The binder covers an exposed strand of its target, intraflagellar transport protein 22 homolog from Aculeata, together with neighbouring loops and a short, largely nonpolar helix. It is an 85-residue minibinder whose first strand pairs with the target's strand, while its first helix rests against the target's helix.

Target sequence: MQALKLVVIGPLESGKTTVSNFLADASEIPYNYHPTYGVRILEAEAQGIIVNNKTISKDIEIWDCSGDYKFKTCWPAIRKDLHGVMLIYNAKKQNCLKEMQEFYDYFVTQTKLGPDMCVIFCYDPDRILSELPKSISSTFPKVSHVRCDIEESANKLQADFRLFLSSLMTKMQDYLDQEENTILTDNILFAK

Starting binder sequence: MDLEDILEFIFRARPKSKNYYLYIWIDEDGKAYGPVISDDDDISEDEIDPDKILSEEDVIEAISSFVKNAKGKDNSSLKKLFDKR

This is the structural model for those sequences.
């Protein structure tokens, strides 16, 4: 079974790279990493995923994508055959709603992923929020919206990521079960 | 040809922790050039063919081929793409 393709996208300076490195167990930035300009594809293995009451492991690809719109030329390639989306914003930049809607539309709505194949992380390493912004929750009511932090809540970030992957894998398993009943459903598995 | 931006794709393979790089250059008119594949991040725009403009489909195919070949099974395929320049 192929690796899960997970696209990480969000406004500039949202913490995408920090979260992506942590989730991929990538303890180092590449030696001559250029800080602004492209996509990093991190191959990893996710453990502790629960599907049908069974704990499994799954190979994943984390596509840590620049949120700079000048890279929109690459967006068709980035979203091709994706399985899930992680939208990340920084707690200090809550005026990002329009950008979040644009990313969601392109990477989720237009790819026909459901809202349950997307998760929104509020990156709040300084713990400045007492509660998650209601504007985000109201705009994406069917999308999981969680706070994340690495230094003091690393176990929570891993747990929320495993929950997202478990939901994603369960949804994909349901599509595969329907596919066994009819050939036509395999053509819409990634469109839905 | 005046190059405005460089698009850098880094594939970090596990378990080898080896990085592979794909570069696509964008000029001031938004035209794309390359691709250039390397096993290091020190690449020169001298490797660009200024007469080969990449379409959107060319970009998608380049990235897809890069990811497929970088998944740790075919370093000779990556080097062949690099050496064909």
């Amino acid at each position: 079974m192929q690796a899960l393709k997970l696209v990480v996208i969000g406004p500039l300076e949202s913490g995408k790279t920090t979260v992506s490195n942590f989730l991929a167990d990538a303890s180092e930035i590449p030696y001559n990493y250029h800080p602004t300009y492209g996509v990093r594809i991190l191959e990893a293995e996710a453990q502790g995923i629960i599907v049908n009451n069974k704990t499994i492991s799954k190979d994943i690809e984390i596509w840590d994508c620049s949120g700079d719109y000048k890279f929109k030329t690459c967006w068709p390639a980035i979203r091709k055959d994706l399985h899930g989306v992680m939208l990340i914003y920084n707690a200090k930049k809550q005026n990002c709603l329009k950008e979040m809607q644009e990313f969601y539309d392109y990477f989720v709505t237009q790819t026909k992923l459901g809202p349950d194949m997307c998760v929104i992380f509020c990156y709040d390493p300084d713990r400045i929020l007492s509660e998650l912004p209601k504007s985000i929750s109201s705009t994406f009511p069917k999308v999981s919206h969680v706070r994340c932090d690495i230094e003091e809540s690393a176990n929570k970030l891993q747990a929320d990521f495993r929950l997202f992957l478990s939901s994603l894998m369960t949804k994909m398993q349901d599509y595969l079960d329907q596919e066994e009943n009819t050939i036509l459903t395999d053509n819409i598995l990634f469109a839905k | 040809m005046d190059l405005e931006d460089i698009l850098e794709f880094i594939f970090r393979a596990r378990p080898k922790s080896k990085n592979y790089y794909l570069y696509i250059w964008i000029d001031e008119d938004g035209k794309a050039y390359g691709p250039v594949i390397s096993d290091d991040d020190d690449i020169s725009e001298d490797e660009i063919d200024p007469d080969k403009i990449l379409s959107e489909e060319d970009v998608i195919e380049a990235i897809s081929s890069f990811v497929k070949n970088a998944k740790g099974k075919d370093n000779s395929s990556l080097k062949k793409l690099f050496d064909k320049r």

All structures and outcomes here come from computation, not from experiment. Each candidate is compared with the parent, meaning the best design so far. Residues belong to the binder unless marked as the target's.

Q: N19 touches target P30, D41 grazes target N32 and H34, and I60 rests on target P76 and A77. Which is predicted to bind more strongly, N19->M/D41->S/I60->T or the parent?

A: The parent. S41 hydrogen-bonds to the backbone of target H34, but M19 has no steady contact and T60 keeps only target A77. Lost packing against the prolines may outweigh the new bond.

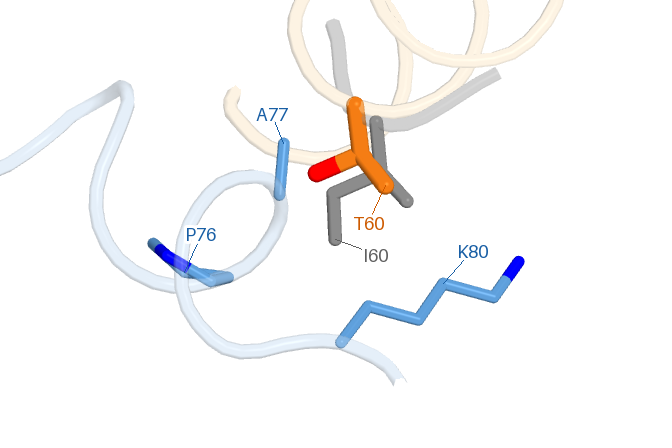
I60->T beside target P76, A77 and K80, with the old side chain gray, the new one orange and target residues blue. Dashes in these pictures mark polar contacts in a single prediction; the description keeps to bonds found in a majority of the models.

Q: Y21 has no steady contact, D41 skims a target loop, and I63 sits against target W63 and A77. Is the binder improved by Y21->V/D41->N/I63->W?

A: It appears not; predicted binding is far worse, and no reliable bound arrangement emerges. Tryptophan may be too bulky for position 63, although it is not tested alone.

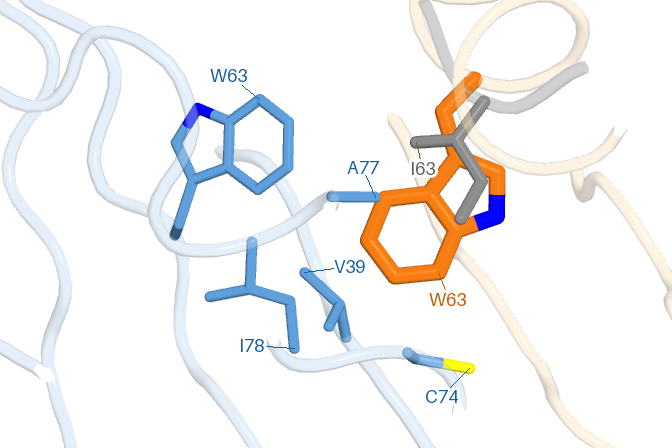
I63->W among target V39, W63, C74, A77 and I78.

Q: F11 touches target I41 and E43, R12 pairs with their backbone, and E56 meets target P76. Should I worry about F11->R/R12->K/E56->R?

A: Yes, binding is predicted to worsen sharply, and the binder's placement becomes uncertain. One possible cause is the charge that R11 would bring beside nonpolar target I41.

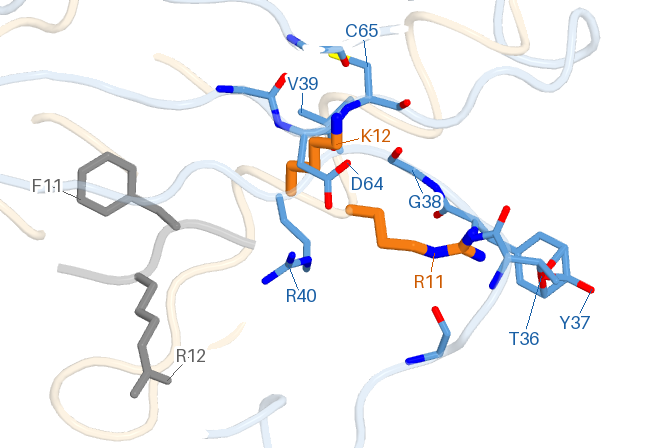
F11->R/R12->K overlaid on the parent's pose, near target Y37, V39, R40 and W63.

Q: L7 touches target F71 and C74, R12 lies against target L42, and R14 bonds to target E43. Is L7->F/R12->Q/R14->Q predicted to strengthen or weaken binding?

A: Neither, so the parent stays. F7 adds target G38 and V39, and Q12 keeps its backbone pairing while hydrogen-bonding to target R40. Q14 loses the bond to target E43, so gains and losses may cancel.

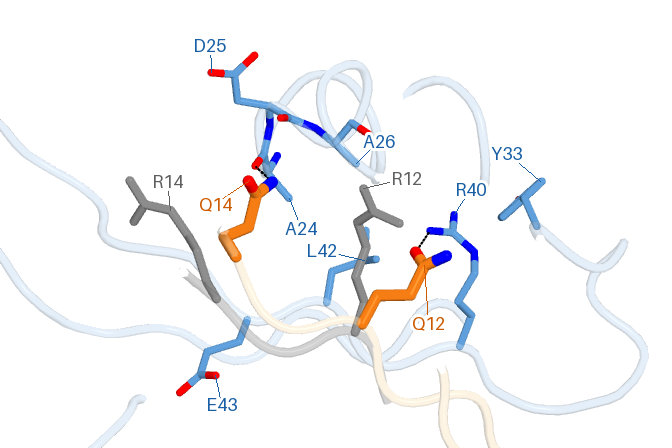
R12->Q/R14->Q with target R40, L42 and E43.

Q: D41 only brushes target N32 and H34. Should D41->K be considered a gain-of-binding substitution?

A: No, it is predicted to lose binding. K41 reaches target Y31, while I10 loses its packing against target R40. That loss might matter, but the contacts offer no firm explanation.

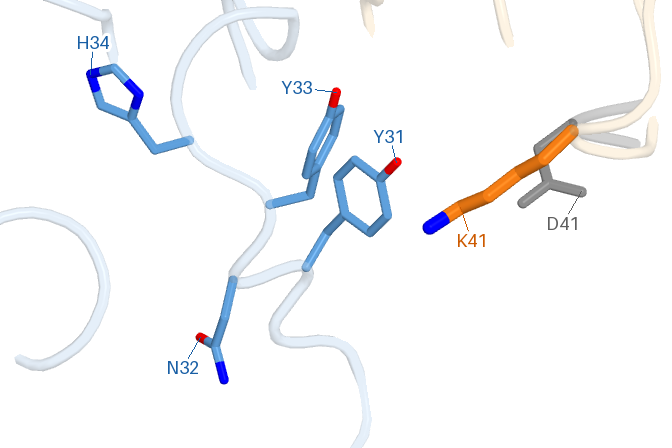
D41->K beside target Y31, N32, Y33 and H34.

Q: F9 contacts target V39 and C74, F11 contacts target I41 and E43, and Y21 has no steady partner. How does F9->W/F11->Y/Y21->F rank against the parent?

A: The parent is predicted to bind far more strongly. The candidate cannot be placed with confidence. All three side chains remain aromatic, so size or polarity may be at fault.

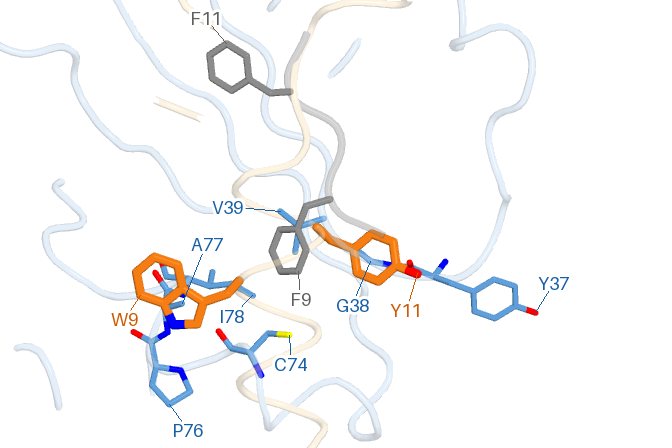
F9->W/F11->Y overlaid on the parent's pose, near target V39, C74 and I78.

Q: F9 meets target V39 and C74, while I10 and R12 pair with the target strand and touch its R40 and L42, respectively. Does F9->Y/I10->E/R12->Q improve the binder?

A: Apparently not; predicted binding falls steeply, with no dependable complex. Q12 is tolerated in an earlier candidate, which casts suspicion on the added polarity at positions 9 and 10.

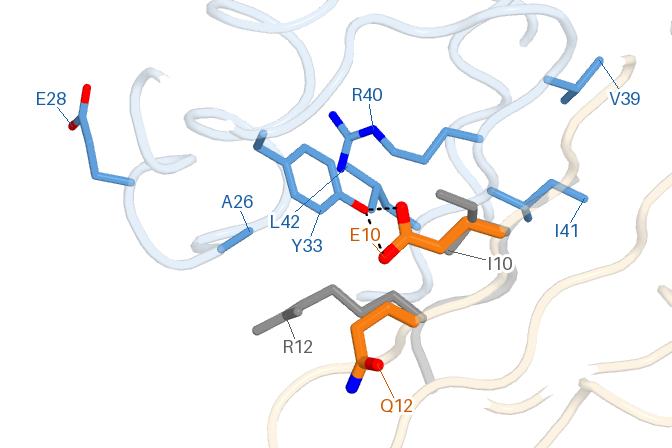
I10->E/R12->Q beside target V39, R40, I41 and L42.

Q: I10 pairs with target V39 and I41, whereas D58 and F66 make no lasting target contact. Might I10->F/D58->E/F66->L wreck binding?

A: Yes, binding is expected to be much worse, and no convincing pose is found. A ring at position 10 could crowd the paired strands, or L66 could disturb the binder's own packing.

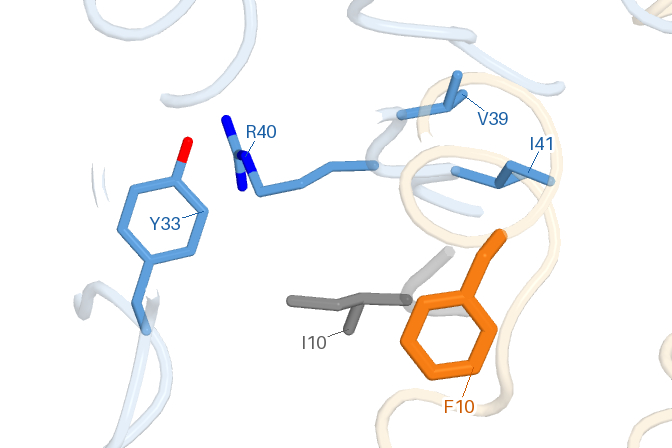
I10->F overlaid on the parent's pose, with target Y33, V39, R40 and I41.

Q: I63 leans on target W63 and A77. Is I63->V predicted to strengthen or weaken binding?

A: It is predicted to strengthen it, and this candidate becomes the parent. V63 keeps both partners. L7 gains target G38 and V59 gains target C74, which F9 releases. The smaller side chain may let the helix settle more comfortably.

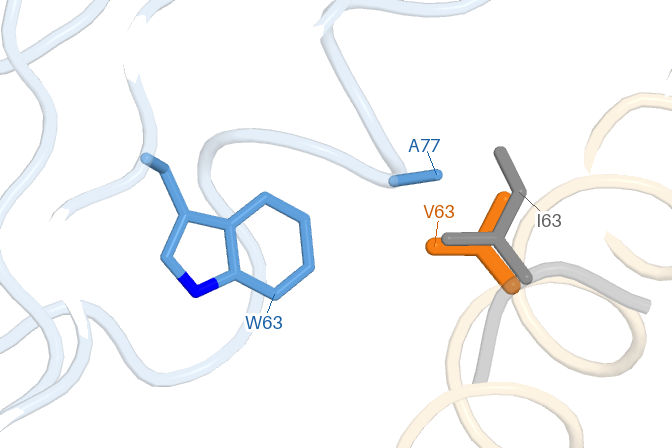
I63->V against target W63 and A77.

Q: A32 grazes target T73, V59 touches target C74, and V63 meets target W63 and A77. Does A32->P/V59->F/V63->I count as a gain in binding?

A: No, the predicted loss is large and the pose unresolved. Besides undoing the valine substitution, the candidate puts proline in a strand and a ring against the target helix, either of which could spoil the fit.

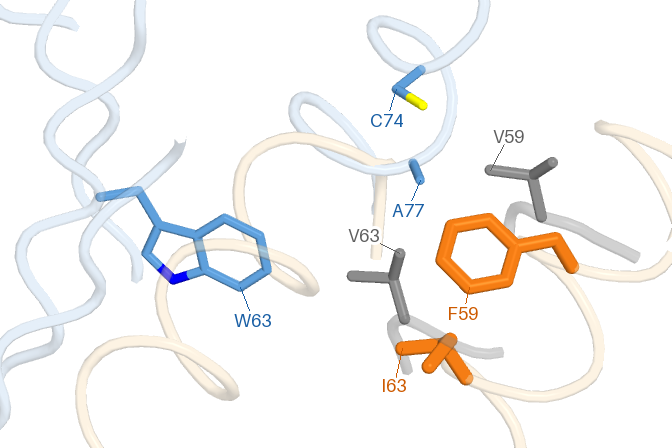
V59->F/V63->I overlaid on the parent's pose, with target W63, C74 and A77.

Q: F9 touches target V39, E56 touches target P76, and V63 touches target W63 and A77. Which should bind more strongly, F9->L/E56->D/V63->T or the parent?

A: The parent, by a wide predicted margin. The candidate has no trustworthy pose. Removing the ring at position 9 or placing a hydroxyl at position 63 may undermine nonpolar packing.

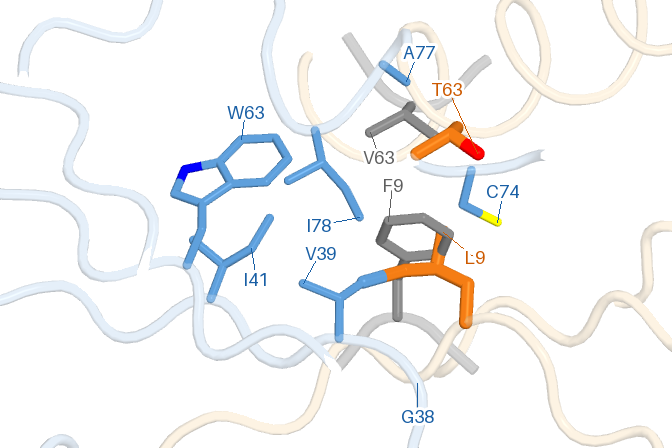
F9->L/V63->T among target V39, W63, C74 and A77.

Q: F11 lies across target I41 and E43. Is the binder improved by F11->V?

A: It appears not; predicted binding is about the same, and the parent stays. V11 keeps only target I41. The ring seems dispensable, perhaps because valine is nonpolar and well suited to strands.

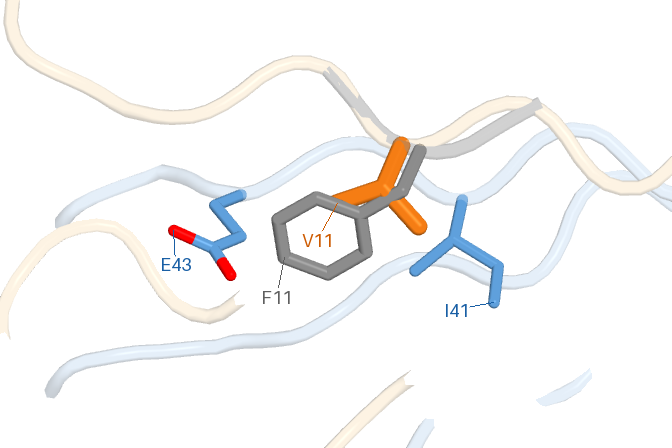
F11->V beside target I41 and E43.

Q: L7 touches target G38, F71 and C74; E8 touches target Y33 and pairs with target V39; F11 meets target I41 and E43. Is L7->A/E8->K/F11->V cause for concern?

A: No, it is predicted to enhance binding, and all three substitutions carry forward. A7 keeps target F71, K8 the backbone pairing, and V11 target I41. F9 regains target C74, while R14 loses a salt bridge to target D59. Since F11->V alone is neutral, position 7 or 8 probably contributes, perhaps by making room for F9.

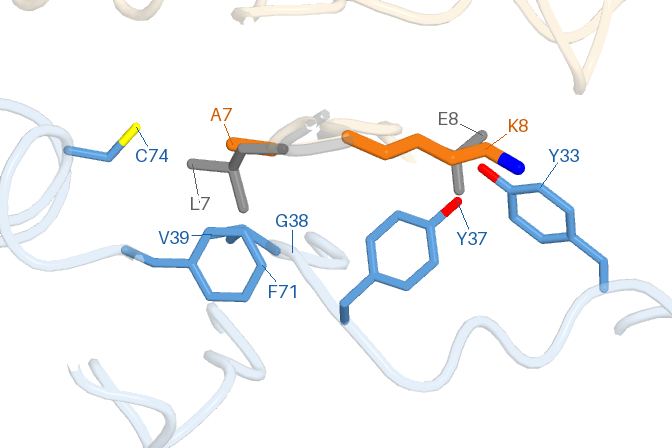
L7->A/E8->K with target Y33, V39, F71 and C74.

Q: A7 touches target F71, while D41 and K73 have no steady target partners. Is A7->D/D41->P/K73->L expected to strengthen or weaken binding?

A: Neither; predicted binding stays level, so the parent is retained. D7 trades target F71 for a salt bridge with target K70, and I26 gains target C74. P41 and L73 remain unengaged. The new charge pair may simply offset the lost packing.

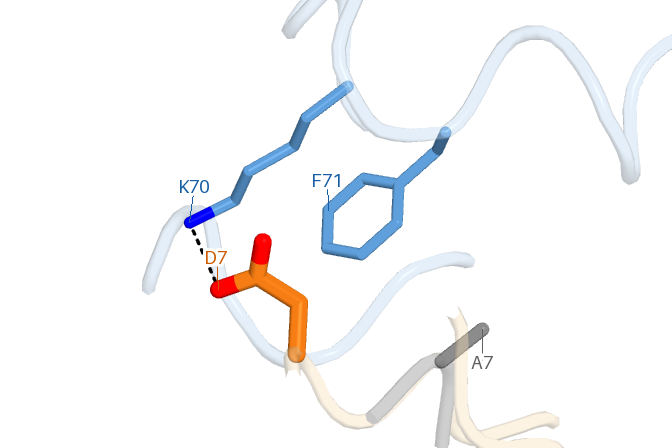
A7->D near target K70 and F71, with the parent overlaid on the candidate's pose.

Q: R12 pairs with target I41 and E43 and touches target L42; K52 and K80 lack steady target contacts. Is R12->E/K52->R/K80->E a gain-of-binding candidate?

A: No, it loses heavily in predicted binding and has no reliable placement. The two charge reversals might disturb the interface or the binder's fold, but the cause cannot be isolated.

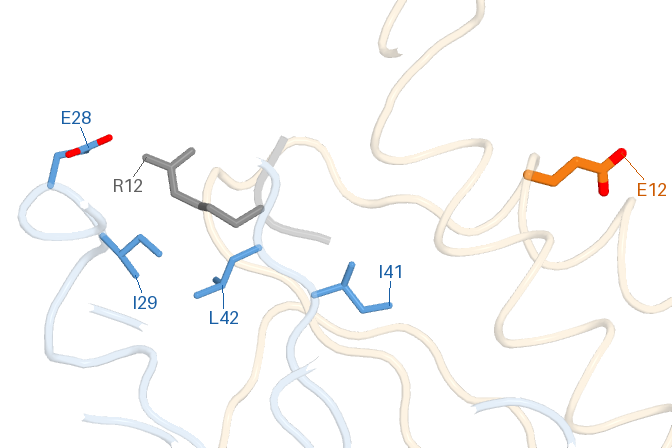
R12->E overlaid on the parent's pose, near target E28, I29, I41 and L42.

Q: D5 brushes target K70, R12 pairs with target I41 and E43, and E56 touches target P76. Which is predicted to bind more strongly, D5->N/R12->M/E56->P or the parent?

A: Neither; they look equivalent, and the parent stays. The binder shifts, so that M12 pairs with target V39 and I41 and rests on target R40. N5 and P56 make no steady contact, and A7 loses target F71. The strand seems able to pair in a second alignment.

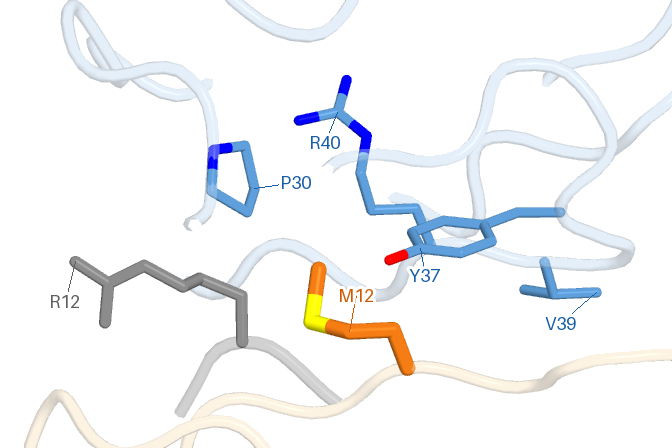
R12->M near target P30, Y37, V39 and R40, with the parent overlaid on the candidate's pose.

Q: A7 touches target F71, K8 pairs with target V39, and R12 pairs with target I41 and E43. Does A7->D/K8->Q/R12->E improve the binder?

A: It appears so; predicted binding rises, and this becomes the parent. D7 forms a salt bridge with target K70, and Q8 only skims target T36 and F71. The pairing slides by two residues: E12 bonds to the backbone of target V39 and I41, and R14 to that of target I41. V11 gains target V39, and I26 gains target C74. D7 also appears in a neutral candidate and E12 in a much poorer one, so the benefit probably depends on the combination.

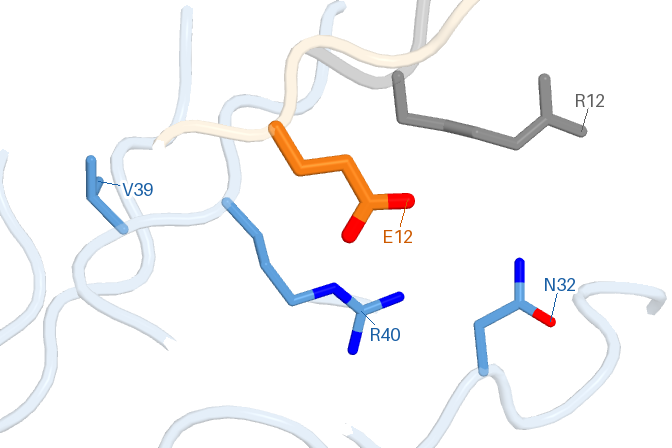
R12->E near target N32, V39 and R40, with the earlier parent overlaid on the candidate's pose.

Q: A13 scarcely reaches target I41, I37 has no steady contact, and D41 now rests on target H34. Should I worry about A13->K/I37->V/D41->P?

A: Yes, binding is predicted to worsen. K13 touches target I41 and forms salt bridges with target E43 and E61, but P41 loses target H34. Salt bridges must repay the cost of shedding water, and these may not offset the other changes.

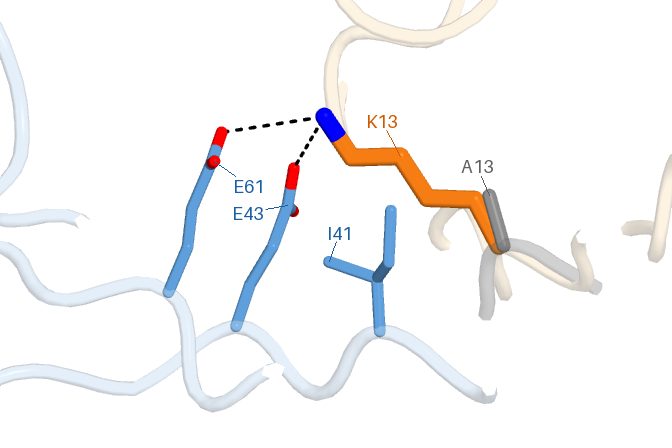
A13->K with target I41, E43 and E61.

The best design carries L7->D/E8->Q/F11->V/R12->E/I63->V. It has a confidently modelled interface and is predicted to bind far better than the starting design.

Final binder sequence: MDLEDIDQFIVEARPKSKNYYLYIWIDEDGKAYGPVISDDDDISEDEIDPDKILSEEDVIEAVSSFVKNAKGKDNSSLKKLFDKR

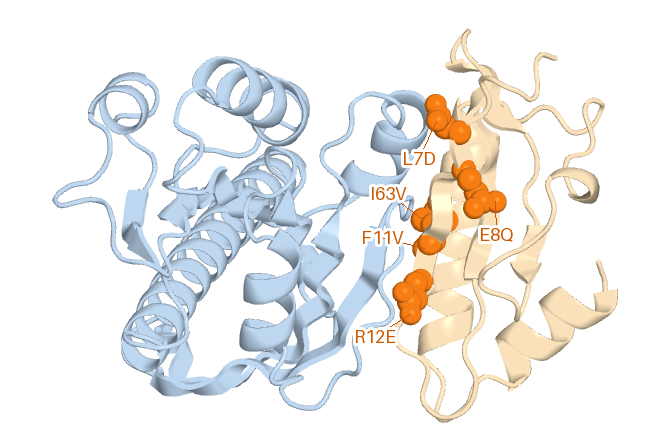
The final complex, with the target pale blue, the binder pale orange and side chains that differ from the start as orange spheres.

The predictions favor a binder whose positions 10, 12 and 14 pair through their backbone with target G38, V39 and I41. Next to that strand, they favor nonpolar packing: F9 among target V39, F71, C74 and I78, with I24, I26 and V59 around target C74. On the binder's helix, I60 covers target P76 and A77, while V63 and V67 meet target W63. Valine at position 63 is the only improvement traced to a single substitution, and valine also suffices at position 11. Complementary charges flank this patch, D7 with target K70 and K71 with target E61. Position 12 accepts varied side chains, depending on the accompanying substitutions.

The predictions disfavor lysine at position 41. They also argue against replacing F9 or I10, adding bulk at 59 or 63, putting threonine at 60 or 63, or placing a charge at 11, although these warnings all come from combined substitutions. Extra salt bridges do not guarantee better predicted binding; a well-aligned strand and uncrowded nonpolar packing seem to matter more.